# Mutating a minibinder against LolA

The target is the cell envelope biogenesis protein LolA from Alphaproteobacteria: MRMLLPLALLLAAPASATTLADVATSLKGTTSLAADFVQQGADGRILPGKLWLARPGKVRFQYDRAPMLLVADGRTLAFVDYEVKQVSRWPVRKTPLQILLAAEPDLAPLARITLDSPGLVEVLARDPKRPEFGTLHIRFTRSAAAPGGLALAGWTALDAQGGRSEVRLANVRYGASMAGVNWGFADPRKAAR

The starting binder is a 63-residue helical miniprotein: MEYENFEEELVNAVRKVFKYYVKYFKDFLQLVFGISFKTLLEIFKKSSDDDDKEIIEFIEKLI

In silico complex, binder last:
């Protein structure tokens, strides 16, 4: 009598748990992506723009109003401030953005699923060898049109001092043509002739 | 082969841009590294020398 009811409930439960392999499939399968984005920093300032991403290592964050550009050409990430005419360069592989941009993401040592619902999957990533980067919370929505059935929705970074920043994506388009995307920048320190 | 020293590279980047005061440098750090100016200040204090006192005071005013 009692033995039959508990067994039936257990057999119904866990058909659809999301795995890190599904997340890796989503990231690896994202050969190109175009989206609108909104960035909100720890000071609450909101910076909207357009995002283009091409794996491996290429990304362009083009801000709508702020006179700046963040662009990676596959190897080097450049931050360009047009207001003060400055450029800062970093190897892409030395930044946490590498988790989004690598040809072969390796999530297992860095990440775990922290939320798995019908509408939303959240992955917490942290490199224990790089505590200064804090934690990265990557959000996906479920979409049959997206690689691995998971569409990138945004991420939140939380550093060791409680500083919080967020990127939210909208109008995400997978497989978009990257023809005409500029993975470089006009150098504001040089006059064009 | 050679060690990558993120904190030293970051401190050197700050020294290069300090005199220009870049409004958007904070947004860059947060987007790319997930680092607030509070965390930048802690990194800078550990990796800087006495000649950087003016820069530290400037960062402290922006927090």

The site lies largely on LolA's β-strands. Binder helix 2 sets F28, L31 and V32 against a hydrophobic surface that includes LolA's F61, L70, L77 and F79, while helix 1 lies across the target's W90. Charged and polar target residues, including R45, K94, E132 and D159, border these surfaces.

All structures and binding effects here are computed, and would take experiments to confirm. Each mutant is built on and compared with the current lead, the best design so far, which is initially the starting binder.

## L31F

L31F is predicted to be damaging, so the starting binder stays. Its L31 nestles against LolA's Q39, F61 and L70, whereas the mutant cannot be placed reliably on the target. Phenylalanine is also hydrophobic, but its larger, flat ring may suit this spot less well than a branched leucine.

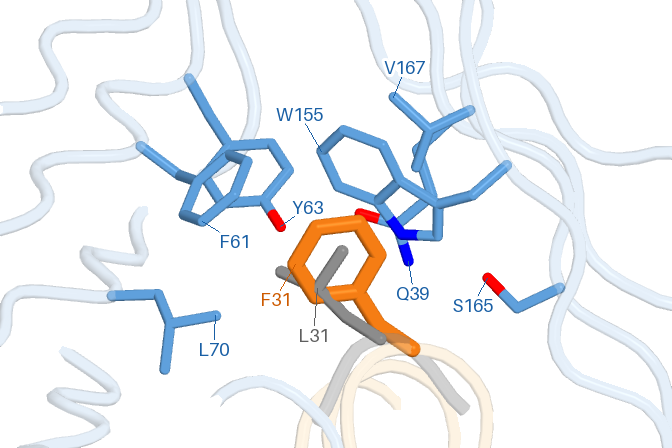
L31F near LolA's Q39, F61 and L70, with the old side chain in gray, the new one in orange and target residues in blue. These views use one predicted model apiece and draw its polar contacts as dashes; some don't hold up in repeat predictions, and the text doesn't count them.

## N5D, E9F and K19P

Together, N5D, E9F and K19P are predicted to be advantageous, and this mutant becomes the current lead. In helix 1, E9 rested on LolA's W90 and formed a salt bridge with its K94. F9 gives up that bridge and covers the target's S88 and W90, plausibly a better match for an exposed tryptophan. D5 only grazes the same tryptophan, and loop position 19 stays off the target. The gain belongs to the set, since none was tested alone.

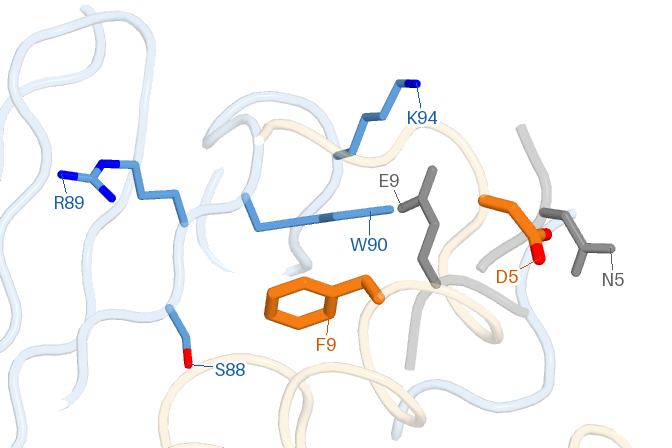
E9F and N5D beside LolA's S88, R89, W90 and K94.

## E7Q, Y20V and D27K

The combination E7Q, Y20V and D27K is predicted to be severely damaging, and is dropped. No reliable bound structure emerges. In the current lead, E7 is near LolA's E132, Y20 touches its V84, and D27 forms a salt bridge with its R45. Lysine at position 27 would turn that attraction into repulsion, a likely but unisolated cause.

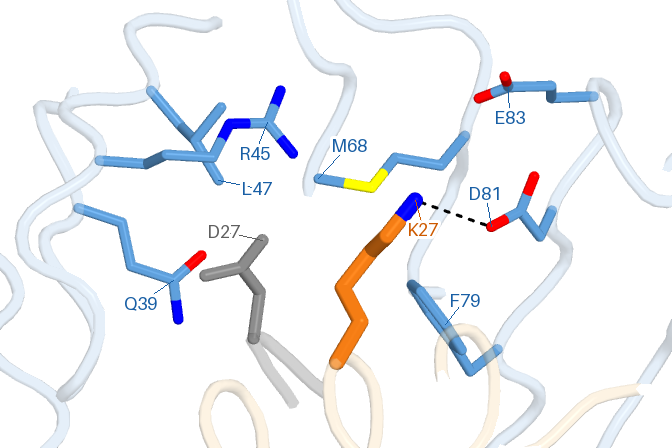
D27K with LolA's Q39, R45, L47 and M68.

## E2D, D27N, L31M and F33V

A heavily damaging effect is predicted for E2D, D27N, L31M and F33V, so the current lead stands. The mutant's placement is uncertain, leaving only the old contacts to reason from. Asparagine lacks the charge D27 offers LolA's R45, methionine is more flexible than L31, and valine is much smaller than the F33 ring that meets the target's W90, T95 and F133. Shortening E2 may also disturb its hydrogen bond to LolA's T76.

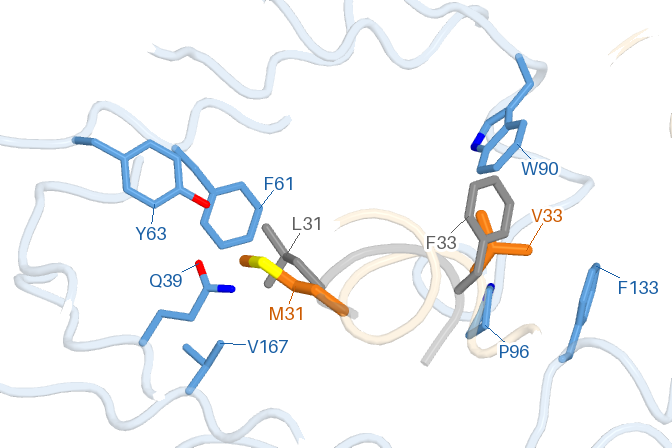
L31M and F33V among LolA's Q39, F61, W90 and F133.

## F6L, V17M and F33L

With F6L, V17M and F33L, the predicted result is strongly damaging, and none is kept. Both leucines still reach LolA's W90 and F133, but position 6 loses the target's R130 and position 33 loses its T95. M17, like the valine, merely brushes the target. Aromatic rings may fill this region better than leucines, though the mutations cannot be judged separately.

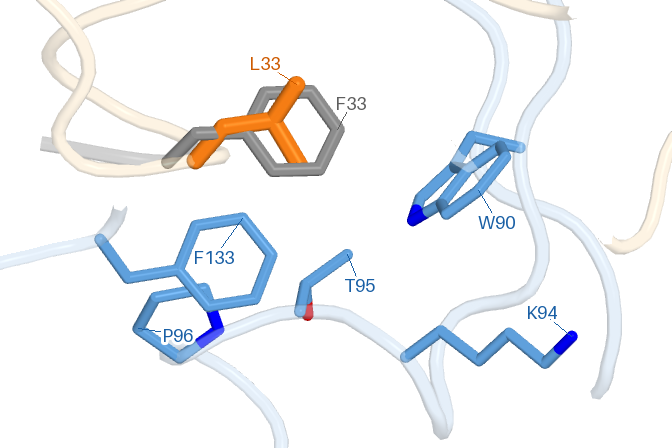
F33L near LolA's W90, T95, P96 and F133.

## F6Y, K16G and V32L

F6Y, K16G and V32L are jointly predicted to be very damaging, and are discarded. The model finds no convincing binding mode. V32 normally sits among LolA's L70, L77, T95 and L97, where leucine could be too long. Tyrosine adds a hydroxyl to the ring lying against the target's W90 and F133. Glycine removes K16's contact with LolA's Q86 and may loosen helix 1.

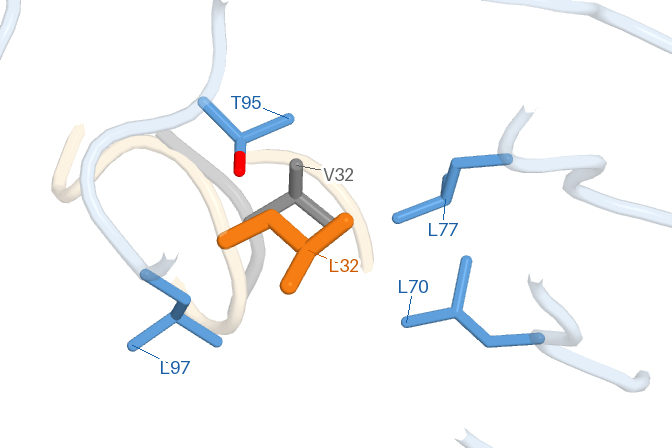
V32L surrounded by LolA's L70, L77, T95 and L97.

## A13N

A13N is predicted to be tolerated, with essentially no change, and the current lead is retained. The helix 1 alanine hardly reaches LolA's S88, while asparagine hydrogen bonds to it. Such a bond may gain little because it replaces bonds to water.

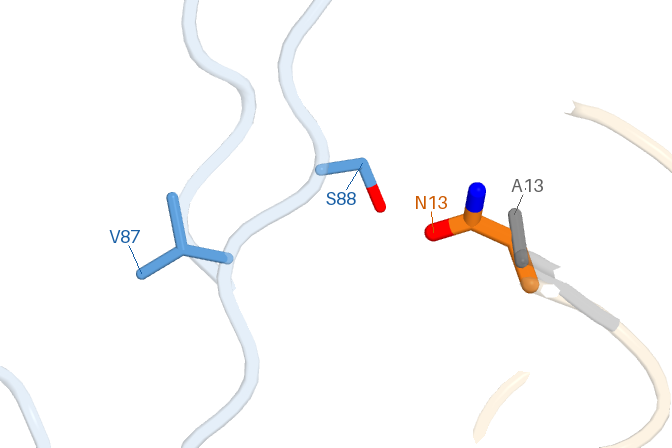
A13N next to LolA's V87 and S88.

## E2Y, S36Y and K38T

The prediction for E2Y, S36Y and K38T is damaging, so they are left behind. In the loop after helix 2, S36 hydrogen bonds to LolA's D159 through both backbone and side chain. Y36 keeps the backbone bond but exchanges the other for packing against the target's A42, D159 and G163. Y2 trades a hydrogen bond to LolA's T76 for contact with its P91, and T38 still touches its Q161. The added packing may not repay the lost polar bonds.

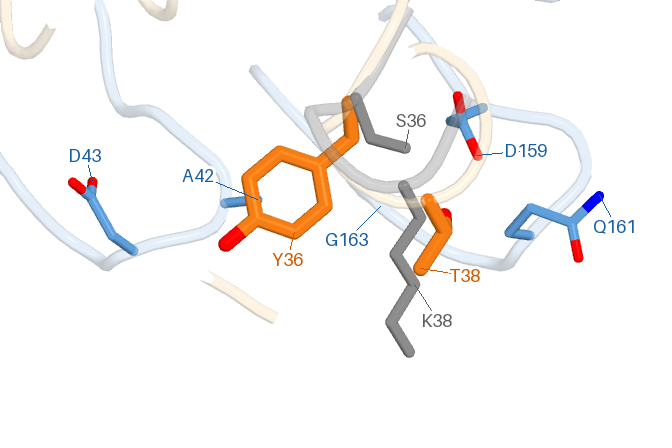
S36Y and K38T near LolA's A42, D159, Q161 and G163.

## V17Q

V17Q is predicted to be tolerated, scarcely differing from the current lead, and is not adopted here. Valine skims LolA's V84 and Q86, while the longer glutamine settles against that Q86. A polar side chain seems acceptable here, but closer contact brings no clear benefit.

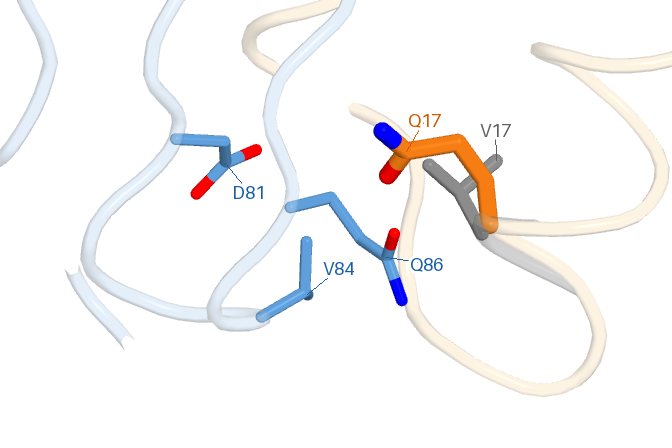
V17Q with LolA's D81, V84 and Q86.

## F44V

For F44V, the predicted effect is advantageous, making this mutant the current lead. Neither side chain at this helix 3 position makes steady contact with LolA. Elsewhere, binder Y24 loses the target's D81 and binder Q30 loses a hydrogen bond to its S165. These contacts do not explain the gain, which might come from packing within the binder.

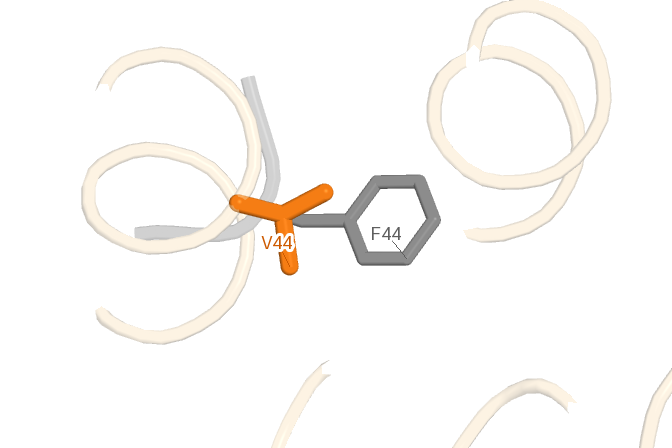
F44V, with no target residue close enough to be drawn.

## F9Q, K16N, Y24L and K38S

As a group, F9Q, K16N, Y24L and K38S are predicted to be highly damaging, and the current lead holds. Q9 hydrogen bonds to the backbone of LolA's R89 and still meets its W90, but no longer covers its S88. N16 loses the lysine's hydrogen bond to the backbone of the target's V87. L24 shifts from LolA's A66 toward its acidic D81 and E83, unpromising partners for leucine, while S38 retains contact with its Q161. A weaker hold by helix 1 is one possible explanation.

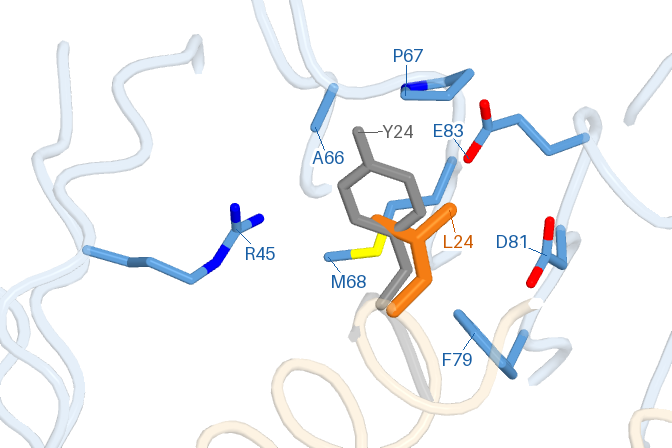
Y24L beside LolA's A66, P67, M68, D81 and E83.

## E2N, E7A, Y20E and L31Y

The set E2N, E7A, Y20E and L31Y is predicted to be severely damaging and is not carried forward. Its bound position cannot be established. Tyrosine brings bulk and a hydroxyl to L31's place against LolA's F61 and L70, and glutamate replaces the ring touching the target's V84. Either could outweigh any relief from removing E7's charge near LolA's E132. E2 has no steady contact to lose.

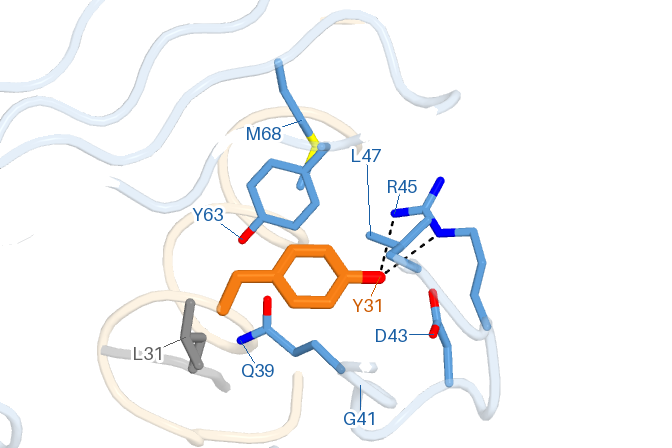
L31Y near LolA's Q39, L47, Y63 and M68.

## F28S, L31K and F33T

F28S, L31K and F33T give a mutant whose predicted effect is deeply damaging, leaving the current lead in place. No dependable complex is modelled. All replace hydrophobic residues of helix 2 with polar or charged ones. Serine and threonine probably leave gaps against LolA's F79 and W90, respectively, while lysine would bring a charge up to its F61 and L70.

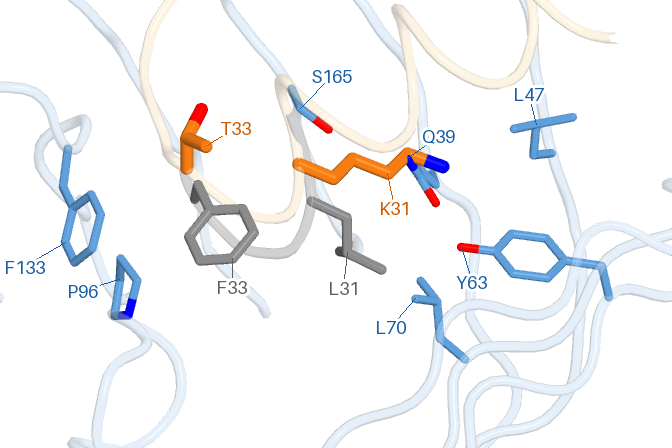
L31K and F33T, laid onto the earlier design's pose, near LolA's Q39, L70, P96 and F133.

## D5S, F9L, L31F and I55T

Combining D5S, F9L, L31F and I55T is predicted to be strongly damaging, and the mutant is set aside. This time F31 is placed, keeping leucine's partners and also reaching LolA's W155 and V167. L9 keeps the target's W90 but loses its S88 and R89, while S5 and T55 make no steady contact. A ring can thus be modelled at position 31, but its extra contacts do not rescue this combination.

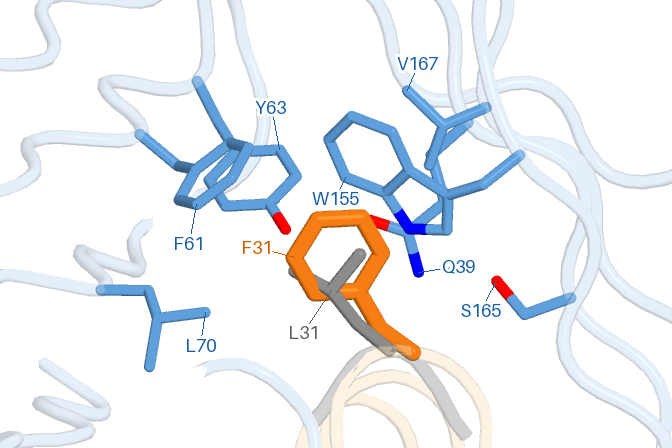
L31F among LolA's Q39, F61, L70, W155 and V167.

## K26M, F28L and E42D

K26M, F28L and E42D are predicted to be damaging, so the current lead is unchanged. F28 lies against LolA's L70 and F79. Leucine keeps the latter but trades the former for the target's Y63 and M68, perhaps filling the space less well. Position 26 stays off the target, and binder D42 preserves glutamate's hydrogen bond to LolA's Q161, making F28L the likeliest suspect.

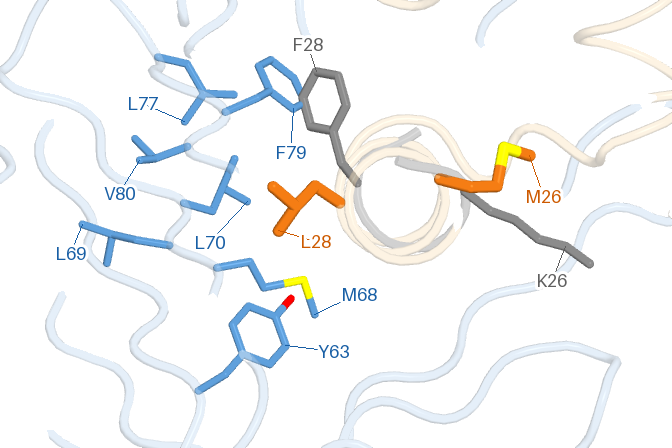
F28L and K26M with LolA's Y63, M68, L70 and F79.

## F9E, R15K, S47E and I55V

Making F9E, R15K, S47E and I55V together is predicted to be very damaging, and all are dropped. Back at glutamate, position 9 touches LolA's W90 but loses its S88 and R89, without recovering the original salt bridge. Binder K16 also loses the target's Q86 and V87. The other mutated positions do not contact LolA, so the result is consistent with a preference for F9, though effects on the binder's fold remain possible.

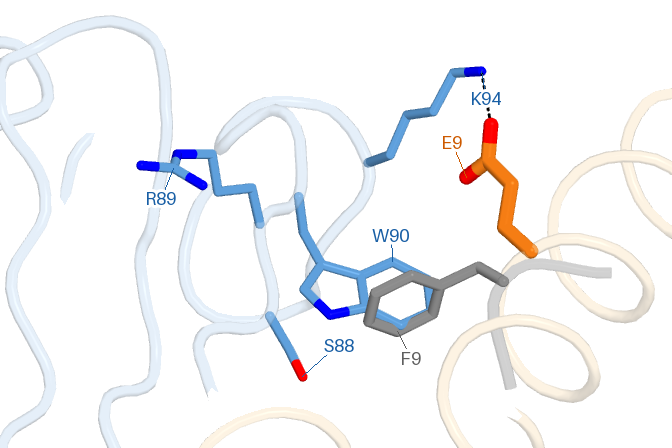
F9E next to LolA's S88, R89, W90 and K94.

## E4T, A13N, V17Q and I35V

E4T, A13N, V17Q and I35V are together predicted to be advantageous, and the mutant becomes the current lead. N13 again hydrogen bonds to LolA's S88, and Q17 rests on its Q86. T4 and V35, like their predecessors, touch the target only lightly. Binder D5 now packs against LolA's W90 and forms salt bridges with its K94 and R130, possibly helped by removal of the neighboring negative charge. A13N and V17Q each changed little in an earlier background, so no single mutation can take the credit.

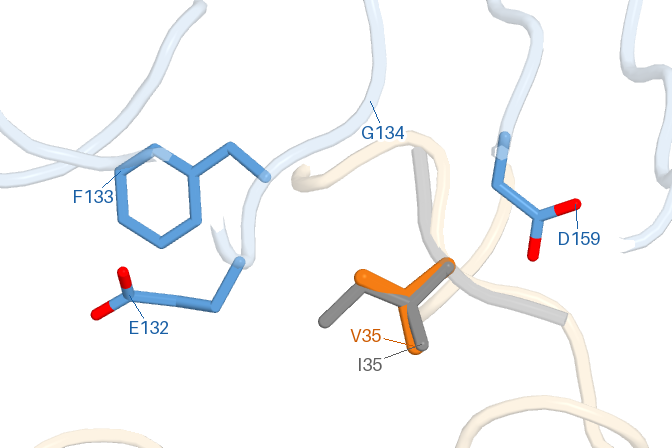
I35V near LolA's E132, F133, G134 and D159.

## The resulting binder

The best design carries E4T, N5D, E9F, A13N, V17Q, K19P, I35V and F44V. It is predicted to bind far better than the start, with a confidently modelled interface.

Its sequence is: MEYTDFEEFLVNNVRKQFPYYVKYFKDFLQLVFGVSFKTLLEIVKKSSDDDDKEIIEFIEKLI

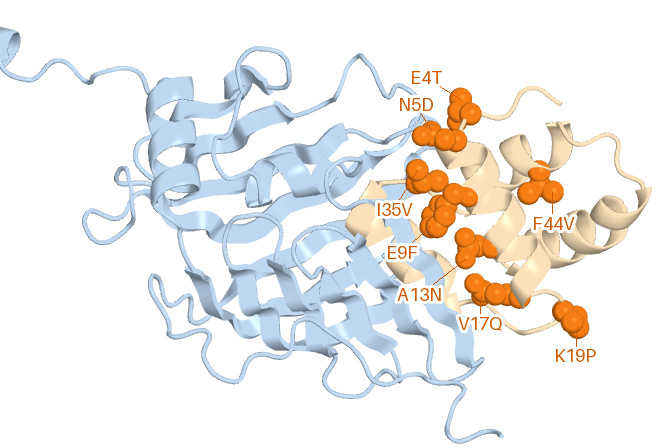
The final complex, with LolA in pale blue, the binder in pale orange and side chains that differ from the start as orange spheres.

## What LolA wants from a binder

The predictions favor a closely fitted hydrophobic core on binder helix 2: F28 against LolA's L70 and F79, L31 against its F61 and L70, and a compact V32 beside its L77 and L97. They also favor phenylalanines at binder positions 6, 9 and 33, gathered around the target's W90.

At the rim, the favored designs pair binder D27 with LolA's R45, D5 with its K94 and R130, and S36 with its D159, while binder K16 bonds to the backbone of the target's V87. Polar residues are accepted at binder positions 13 and 17, and valine is preferred to phenylalanine at position 44, away from the interface.

The predictions argue against a ring at binder position 31, polar or charged residues in the core, smaller replacements for the interface phenylalanines, and loss of the negative charge at position 27. Only the first was tested alone, so the other warnings are less certain.